Fitting a nanobody to an HNH endonuclease

Burying a charged group costs it its surrounding water, a loss that a binder must repay with a suitable partner. The site considered here, on an HNH endonuclease from Xanthomonadaceae, posed this problem by mixing acidic and small nonpolar side chains along a helical surface, beside a loop bearing arginines. All structures and rankings below were computed, so any statement about binding is a prediction without a measured affinity behind it.

Target sequence: MSLDLALEISRDYKKQAFLRDEGRCRYCGLDFLHSLSAFWSYTADHIVAKSVGGRDILDNVVISCKACNEALCRAGHLLTFEDRLNYIASREADRTPIYQAWCDVLGRGG

Starting nanobody: DVQLQESGGGLVQAGGSLRLSCAASGSLLDFVKVGWWRQAPGKEREFVARIDSDGFKLLADSVKGRFTISIDSAENTLALQMNRLKPEDTAVYYCFALGYGTYWGQGTQVTVSS

Backbone model:
């Protein structure tokens, strides 16, 4: 991957965000480079939504998985990164016990 | 049935440092996530930092660059190194672990004076 990718990054705030966020969901830590399927799940999440004046700039965008983005969209009214992060962290607490139970059933480390 | 116990809190001047520790009765490496939350008087509890089971560390933007989270697997302790402390970091800090349930320590007070 050559000069062409570097030029693309310089022109695209979403690619800049991907590099800044190290290819991981900024909320849940999902590694988008773990597999091609994981890579297809990444989105650019606007902290302040465009519908209420959020801008298409690097400081207003974090890289997010589709699941986190959808959860934050349904929650609504979370206009700071910290509030959004806190919400996802609480949601993970609710879901982790069943995840761990499935890991046990299928004989997989969590 | 998991017991978590925080230590290392106290009073420190702005700009100073503190290191919090959390001892666990079970192996910290067996949890899906381990980390720290904090609660200032009159405010809701807020996320500070965590380590995921694959070793990935996530920190809140308000502490990124100033706080470092780590596990000492030999000692089975979770640590939070807090540098360049500010009065707004004043809070009770809670260790948490997430696995078959959600487990919390009793908290340790951190007070940052100006």
């Amino acid at each position: 991957m050559s000069l062409d990718l570097a030029l693309e990054i310089s022109r695209d705030y979403k690619k800049q965000a991907f590099l800044r966020d190290e290819g991981r969901c900024r909320y849940c830590g999902l590694d988008f480079l773990h597999s091609l399927s994981a890579f297809w799940s990444y989105t650019a999440d606007h902290i302040v939504a465009k519908s209420v004046g959020g801008r298409d700039i690097l400081d207003n965008v974090v890289i997010s998985c589709k699941a986190c983005n959808e959860a934050l969209c349904r929650a609504g009214h979370l206009l700071t990164f910290e509030d959004r992060l806190n919400y996802i962290a609480s949601r993970e607490a609710d879901r982790t016990p069943i995840y761990q139970a499935w890991c046990d059933v299928l004989g997989r480390g969590g | 049935d998991v017991q978590l116990q925080e230590s290392g809190g106290g009073l420190v001047q702005a700009g100073g440092s503190l290191r919090l520790s959390c001892a666990a009765s079970g192996s910290l490496l067996d949890f899906v996530k381990v980390g720290w939350w904090r609660q200032a008087p009159g405010k809701e509890r807020e996320f500070v930092a965590r380590i995921d089971s694959d070793g990935f560390k996530l920190l809140a933007d308000s502490v990124k660059g100033r706080f470092t989270i780590s596990i000492d697997s030999a000692e089975n302790t979770l640590a939070l190194q807090m540098n360049r402390l500010k009065p707004e970091d004043t809070a009770v800090y809670y260790c948490f672990a997430l696995g078959y349930g959600t487990y919390w320590g009793q908290g340790t007070q951190v007070t940052v004076s100006s």

Residues are numbered sequentially along each chain, not by an antibody scheme. The binder's CDR2 and neighboring framework initially met the target's loop, while CDR1 and CDR3 lay along the helical surface. Substitutions always refer to the binder, and each variant was built on and compared with the running best.

The first variant, V32T with F56Y, ranked lower than the start. In CDR1, Val32 had packed against target Thr96 and Tyr99; in CDR2, Phe56 had rested on target Arg24 and Gly29. Each substitution brought a hydroxyl into a packing contact, perhaps without a partner, but no reliable pose emerged to confirm this.

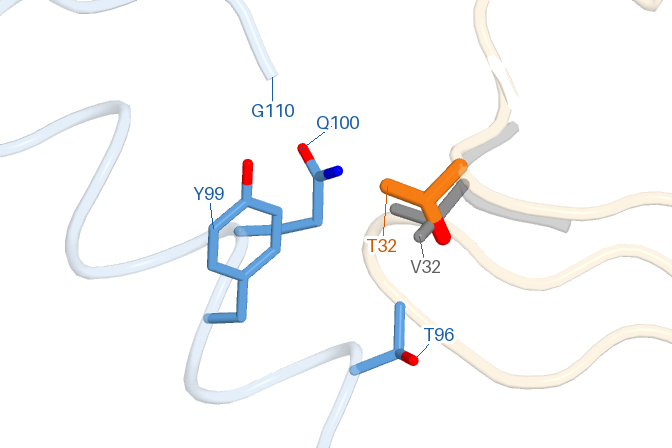
V32T near target Thr96 and Tyr99, with the old side chain gray, the new one orange and target residues blue. Only one of the repeated predictions is pictured each time, with dashes for its possible hydrogen bonds; a bond that most other predictions lack is treated as absent in the text.

G99P and Y100L, both in CDR3, also ranked lower. Binder Gly99 had only grazed the target, whereas Tyr100 had packed against target Gln100 and Asp104 and hydrogen-bonded to the latter. Leucine cannot make that bond and proline restricts the backbone, so either might explain the uncertain placement.

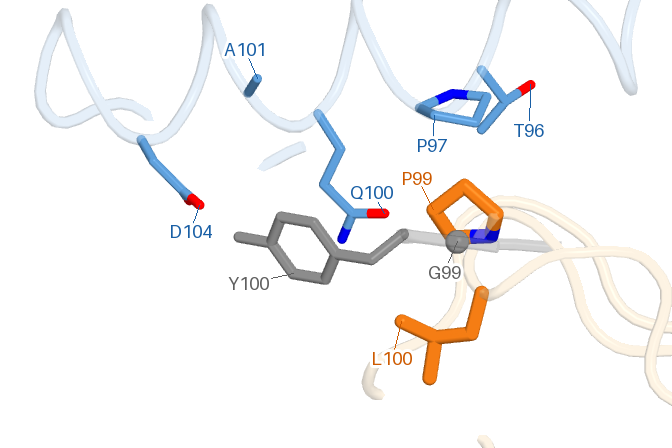
G99P and Y100L laid onto the earlier pose, near target Thr96, Pro97, Gln100 and Asp104.

Combining R50I and L58D in CDR2 lowered the ranking and left the pose unresolved. Binder Arg50 had hydrogen-bonded to the backbone of target Tyr27 and Cys28 and formed a salt bridge with Glu92, none of which an isoleucine side chain can do. Aspartate also put a charge where Leu58 had packed on target Leu85.

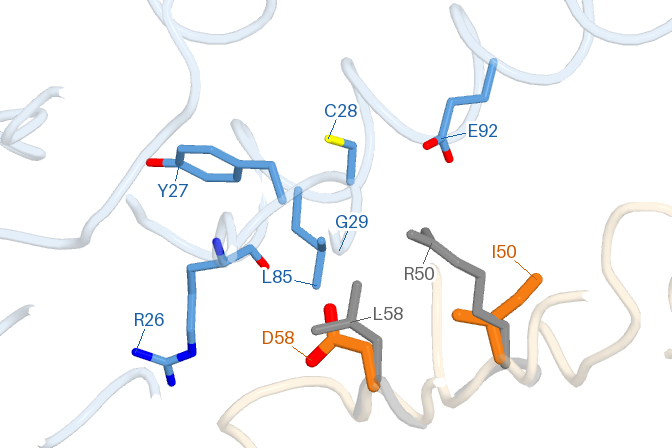
R50I and L58D laid onto the earlier pose, near target Tyr27, Cys28, Leu85 and Glu92.

The combination V32N, D52G and L58P ranked below the start. It altered the binder's contacts with target Thr96, Tyr99 and Leu85, and removed Asp52, which had scarcely reached target Cys28 and Gly29. Glycine and proline may have disturbed the shape of CDR2, though no dependable complex was obtained.

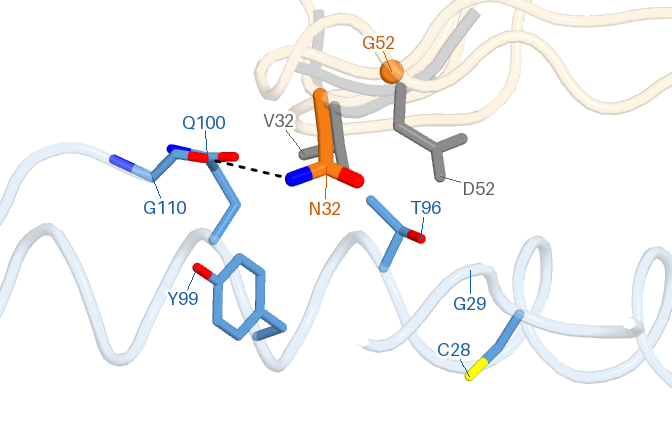
V32N and D52G near target Cys28, Gly29, Thr96 and Tyr99.

Y100F alone ranked lower, and its pose was uncertain. Phenylalanine kept the ring but lacked the hydroxyl that had bonded to target Asp104, suggesting that this bond helped in the starting design.

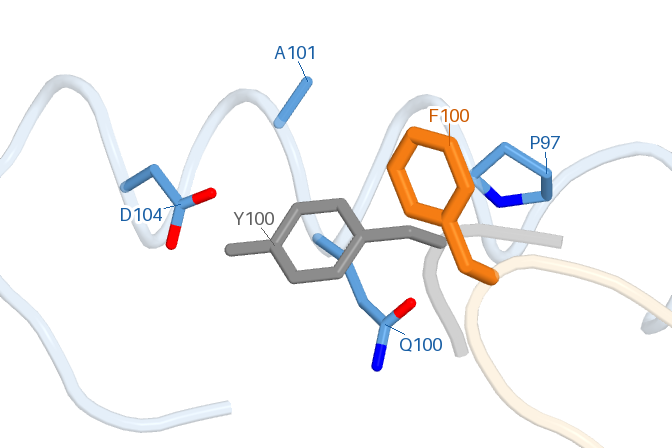
Y100F near target Gln100 and Asp104.

T102K, in CDR3, ranked higher and became the running best. Binder Thr102 had merely brushed target Ala93, whereas lysine packed against it and formed a salt bridge with Asp94. A long hydrocarbon stem ending in a positive charge appeared to suit this adjoining nonpolar and acidic pair, even though binder Lys33 lost its salt bridge to target Glu92.

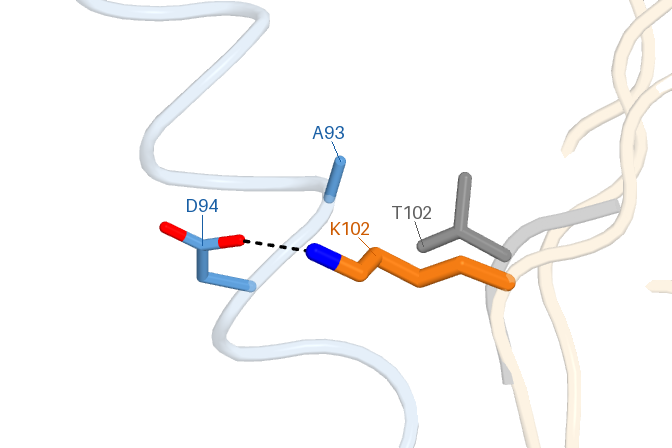
T102K beside target Ala93 and Asp94.

R50W with D54Y fell far below this new running best, yielding no credible pose. Tryptophan could not replace the salt bridge from binder Arg50 to target Glu92, and might have crowded the Cys28 backbone. Binder Asp54, also in CDR2, had only marginal contact with target Arg24 at this stage, making the arginine the likelier loss.

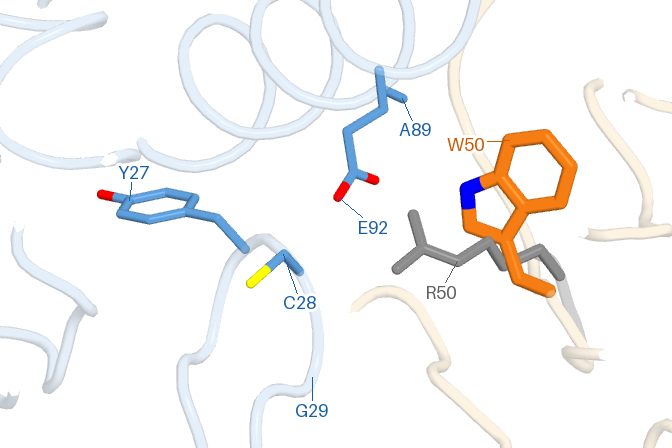
R50W near target Tyr27, Cys28 and Glu92.

Pairing L98T with K102T gave a much lower ranking. In CDR3, Leu98 had packed on target Ala93 and Thr96, and the shorter threonine would probably cover less of them. Reverting Lys102 also removed the charge that paired with target Asp94. The variant could not be placed with confidence.

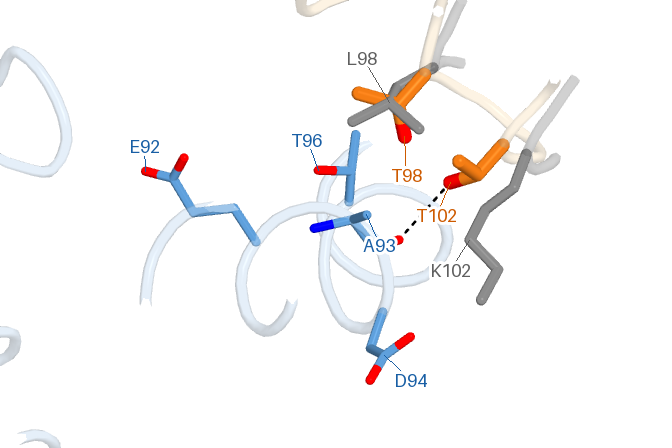
L98T and K102T near target Ala93, Asp94 and Thr96.

K33P, L98F and K102T together ranked far lower too. Proline replaced the CDR1 lysine that had packed on target Glu92, a ring replaced Leu98, and the partner for target Asp94 was again removed. Without a trustworthy pose, their effects could not be separated.

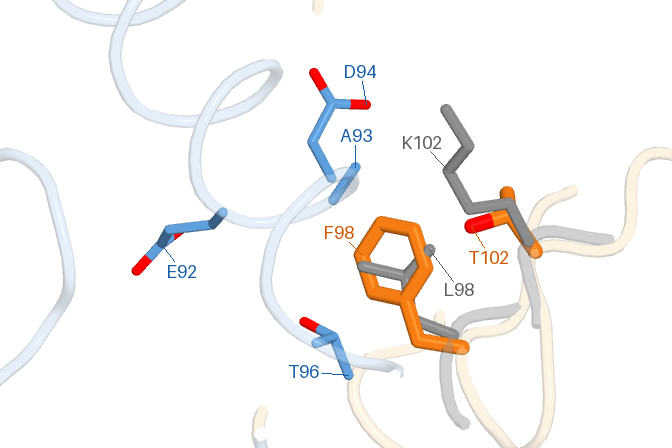
K102T and L98F laid onto the earlier pose, near target Glu92, Ala93, Asp94 and Thr96.

The ranking dropped sharply with L98R and G99Q, and the pose remained unsettled. Arginine brought a charge to the binder's contact with target Ala93 and Thr96. Glutamine added bulk where Gly99 had skimmed target Thr96, Pro97 and Gln100. Either could have hindered the approach of CDR3.

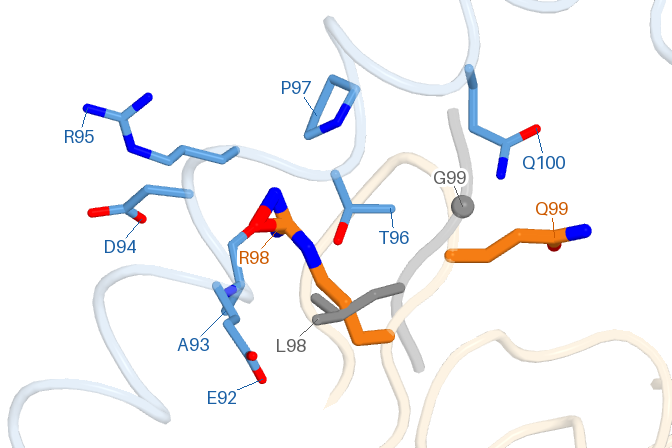
L98R and G99Q near target Ala93, Thr96, Pro97 and Gln100.

V32N with Y100R ranked higher, and both were carried forward. Binder Arg100 kept the packing on target Gln100 and replaced the hydrogen bond to Asp104 with a salt bridge. Asn32 still touched target Thr96 but no longer Tyr99, and binder Lys33 lost its packing on Glu92. The new charge pair was a plausible source of the gain, although neither substitution was tested alone.

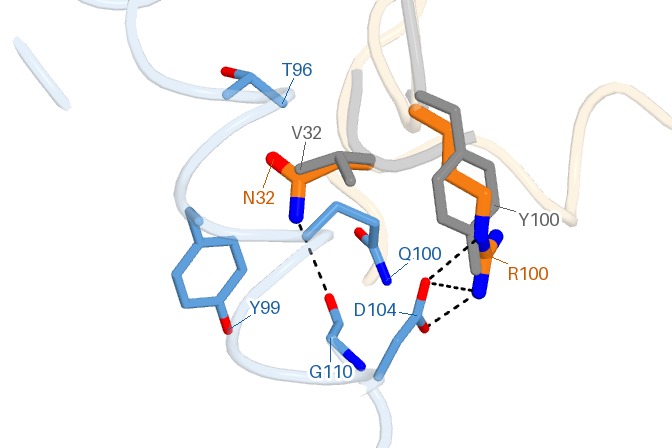
Y100R and V32N near target Thr96, Tyr99, Gln100 and Asp104.

L59I, in CDR2, ranked about level with the running best and was not kept. Leu59 had made a backbone hydrogen bond with target Arg26, while isoleucine held no steady contact, and binder Glu46 came near the like-charged target Glu82. These shifts seemed to matter little.

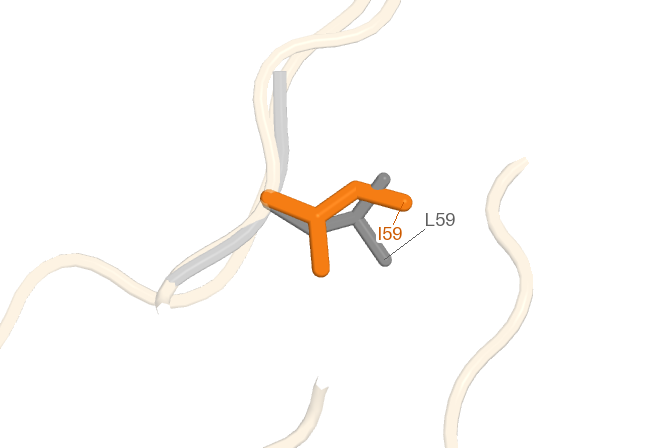
L59I, with no target residue close enough to be drawn.

L98K by itself ranked far lower and gave no convincing complex. Leucine had offered target Ala93 and Thr96 a nonpolar surface. The likeliest inference was that this spot, with no acidic partner among those contacts, accommodated a charge poorly.

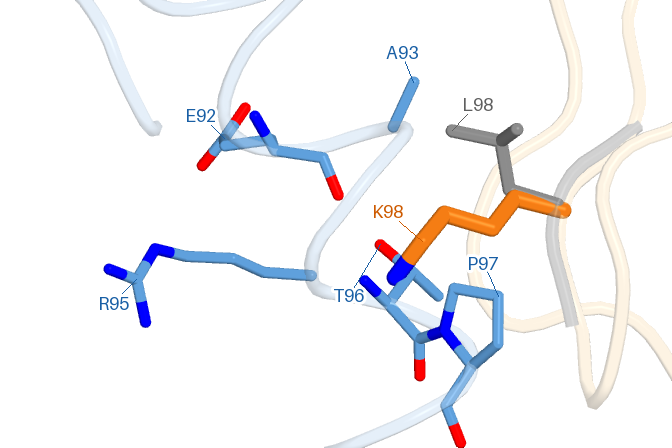
L98K laid onto the earlier pose, near target Ala93 and Thr96.

D54S, L98Y and R100F together ranked higher and gave a new running best. Binder Tyr98 maintained the packing on target Ala93 and Thr96, and Phe100 lay across Gln100, Ala101 and Asp104. Salt bridges from Arg100 to target Asp104 and from Asp54 to target Arg24 disappeared, as did the backbone bond of binder Leu59, and Ser54 made no lasting contact. Meanwhile, binder Asn32, Lys33 and Trp37 gained packing on target Tyr99, Glu92 and Ser90, respectively. Broader packing may have outweighed the lost polar contacts. Since Y100F had ranked lower earlier, the value of Phe100 apparently depended on the surrounding sequence.

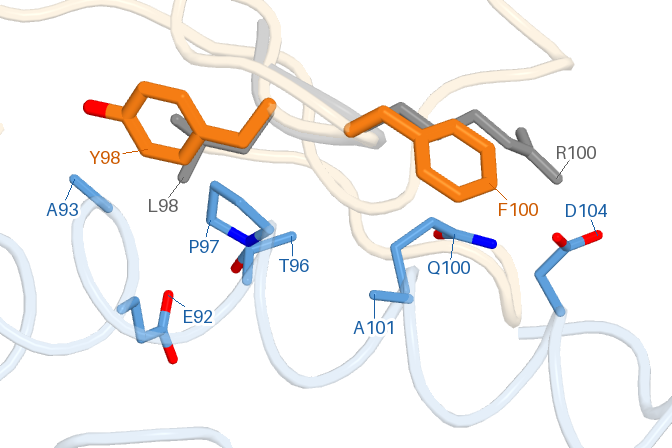
R100F and L98Y near target Ala93, Thr96, Gln100, Ala101 and Asp104.

S53D, Y98M and F100L produced a steep fall in rank, with no secure placement. Flat rings gave way to aliphatic side chains over the target surface from Ala93 to Asp104, possibly weakening the fit. Aspartate also added a charge in CDR2, where Ser53 had just reached target Gly110.

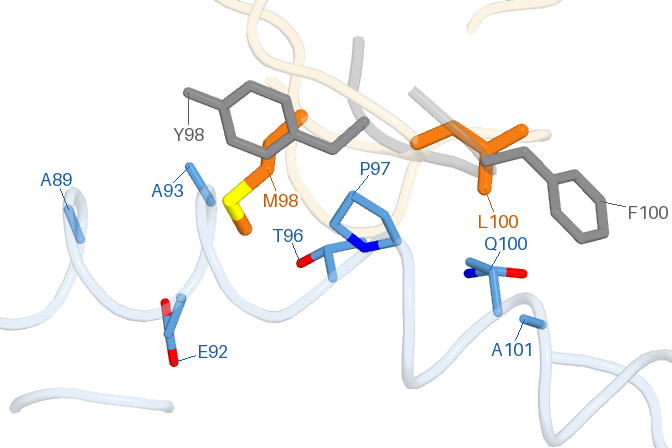
F100L and Y98M near target Ala93, Thr96, Gln100 and Ala101.

N32Y with Y98D ranked far below the running best. Binder Asn32 had packed on target Thr96 and Tyr99 and hydrogen-bonded to the Gly110 backbone, a space perhaps too tight for tyrosine. Aspartate again placed a charge at position 98, facing target Ala93 and Thr96. The model could not settle on a pose.

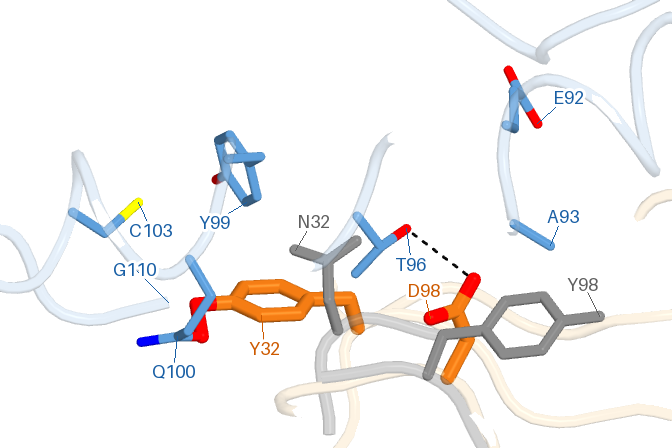
N32Y and Y98D near target Ala93, Thr96, Tyr99 and Gly110.

S53D with K102Y likewise ranked far lower, its placement doubtful. Binder Lys102 had packed on target Ala93 and Pro97 while pairing with Asp94, and tyrosine could not supply that charge. The aspartate at position 53 may also have contributed.

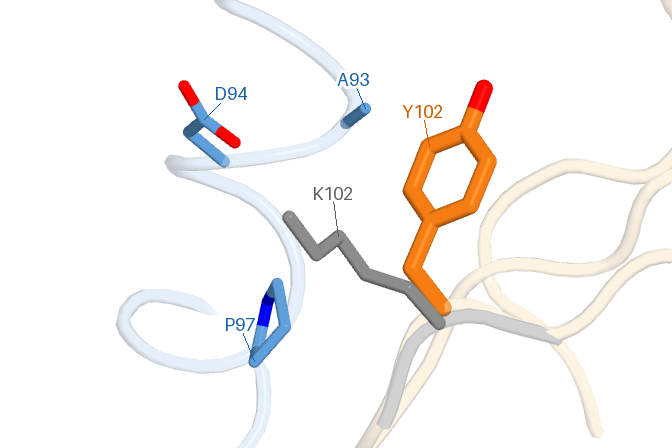
K102Y laid onto the earlier pose, near target Ala93, Asp94 and Pro97.

The best design overall thus carried V32N, D54S, L98Y, Y100F and T102K. It ranked far higher than the start, with moderate confidence in its predicted interface.

Final nanobody: DVQLQESGGGLVQAGGSLRLSCAASGSLLDFNKVGWWRQAPGKEREFVARIDSSGFKLLADSVKGRFTISIDSAENTLALQMNRLKPEDTAVYYCFAYGFGKYWGQGTQVTVSS

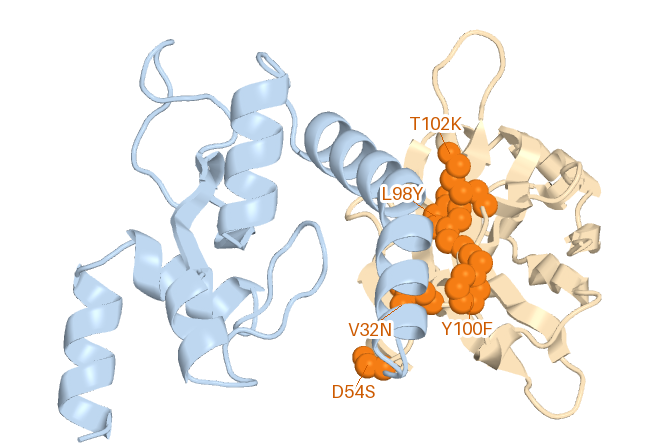
The final complex, with the target pale blue, the binder pale orange and side chains that differ from the start as orange spheres.

The predictions favored a CDR3 that covered the target's helical surface and carried a positive charge beside Asp94. Lysine at binder position 102 had the clearest support, having raised the ranking by itself. Position 98 accepted leucine or tyrosine against target Ala93 and Thr96, while every variant with a charge there ranked far lower. Position 100 accepted tyrosine or arginine as a partner for target Asp104, or phenylalanine for packing in the final context. A compact valine or asparagine served at position 32.

Elsewhere, the modelled interface retained binder Arg50 between target Cys28 and Glu92, Asp61 paired with target Arg26, and hydrophobic packing from Trp37, Phe47, Phe56 and Leu58, although none of these was tested in isolation. The predictions favored keeping those contacts and avoiding charge at position 98, loss of Lys102 and, more tentatively, leucine at position 100 or replacement of Arg50.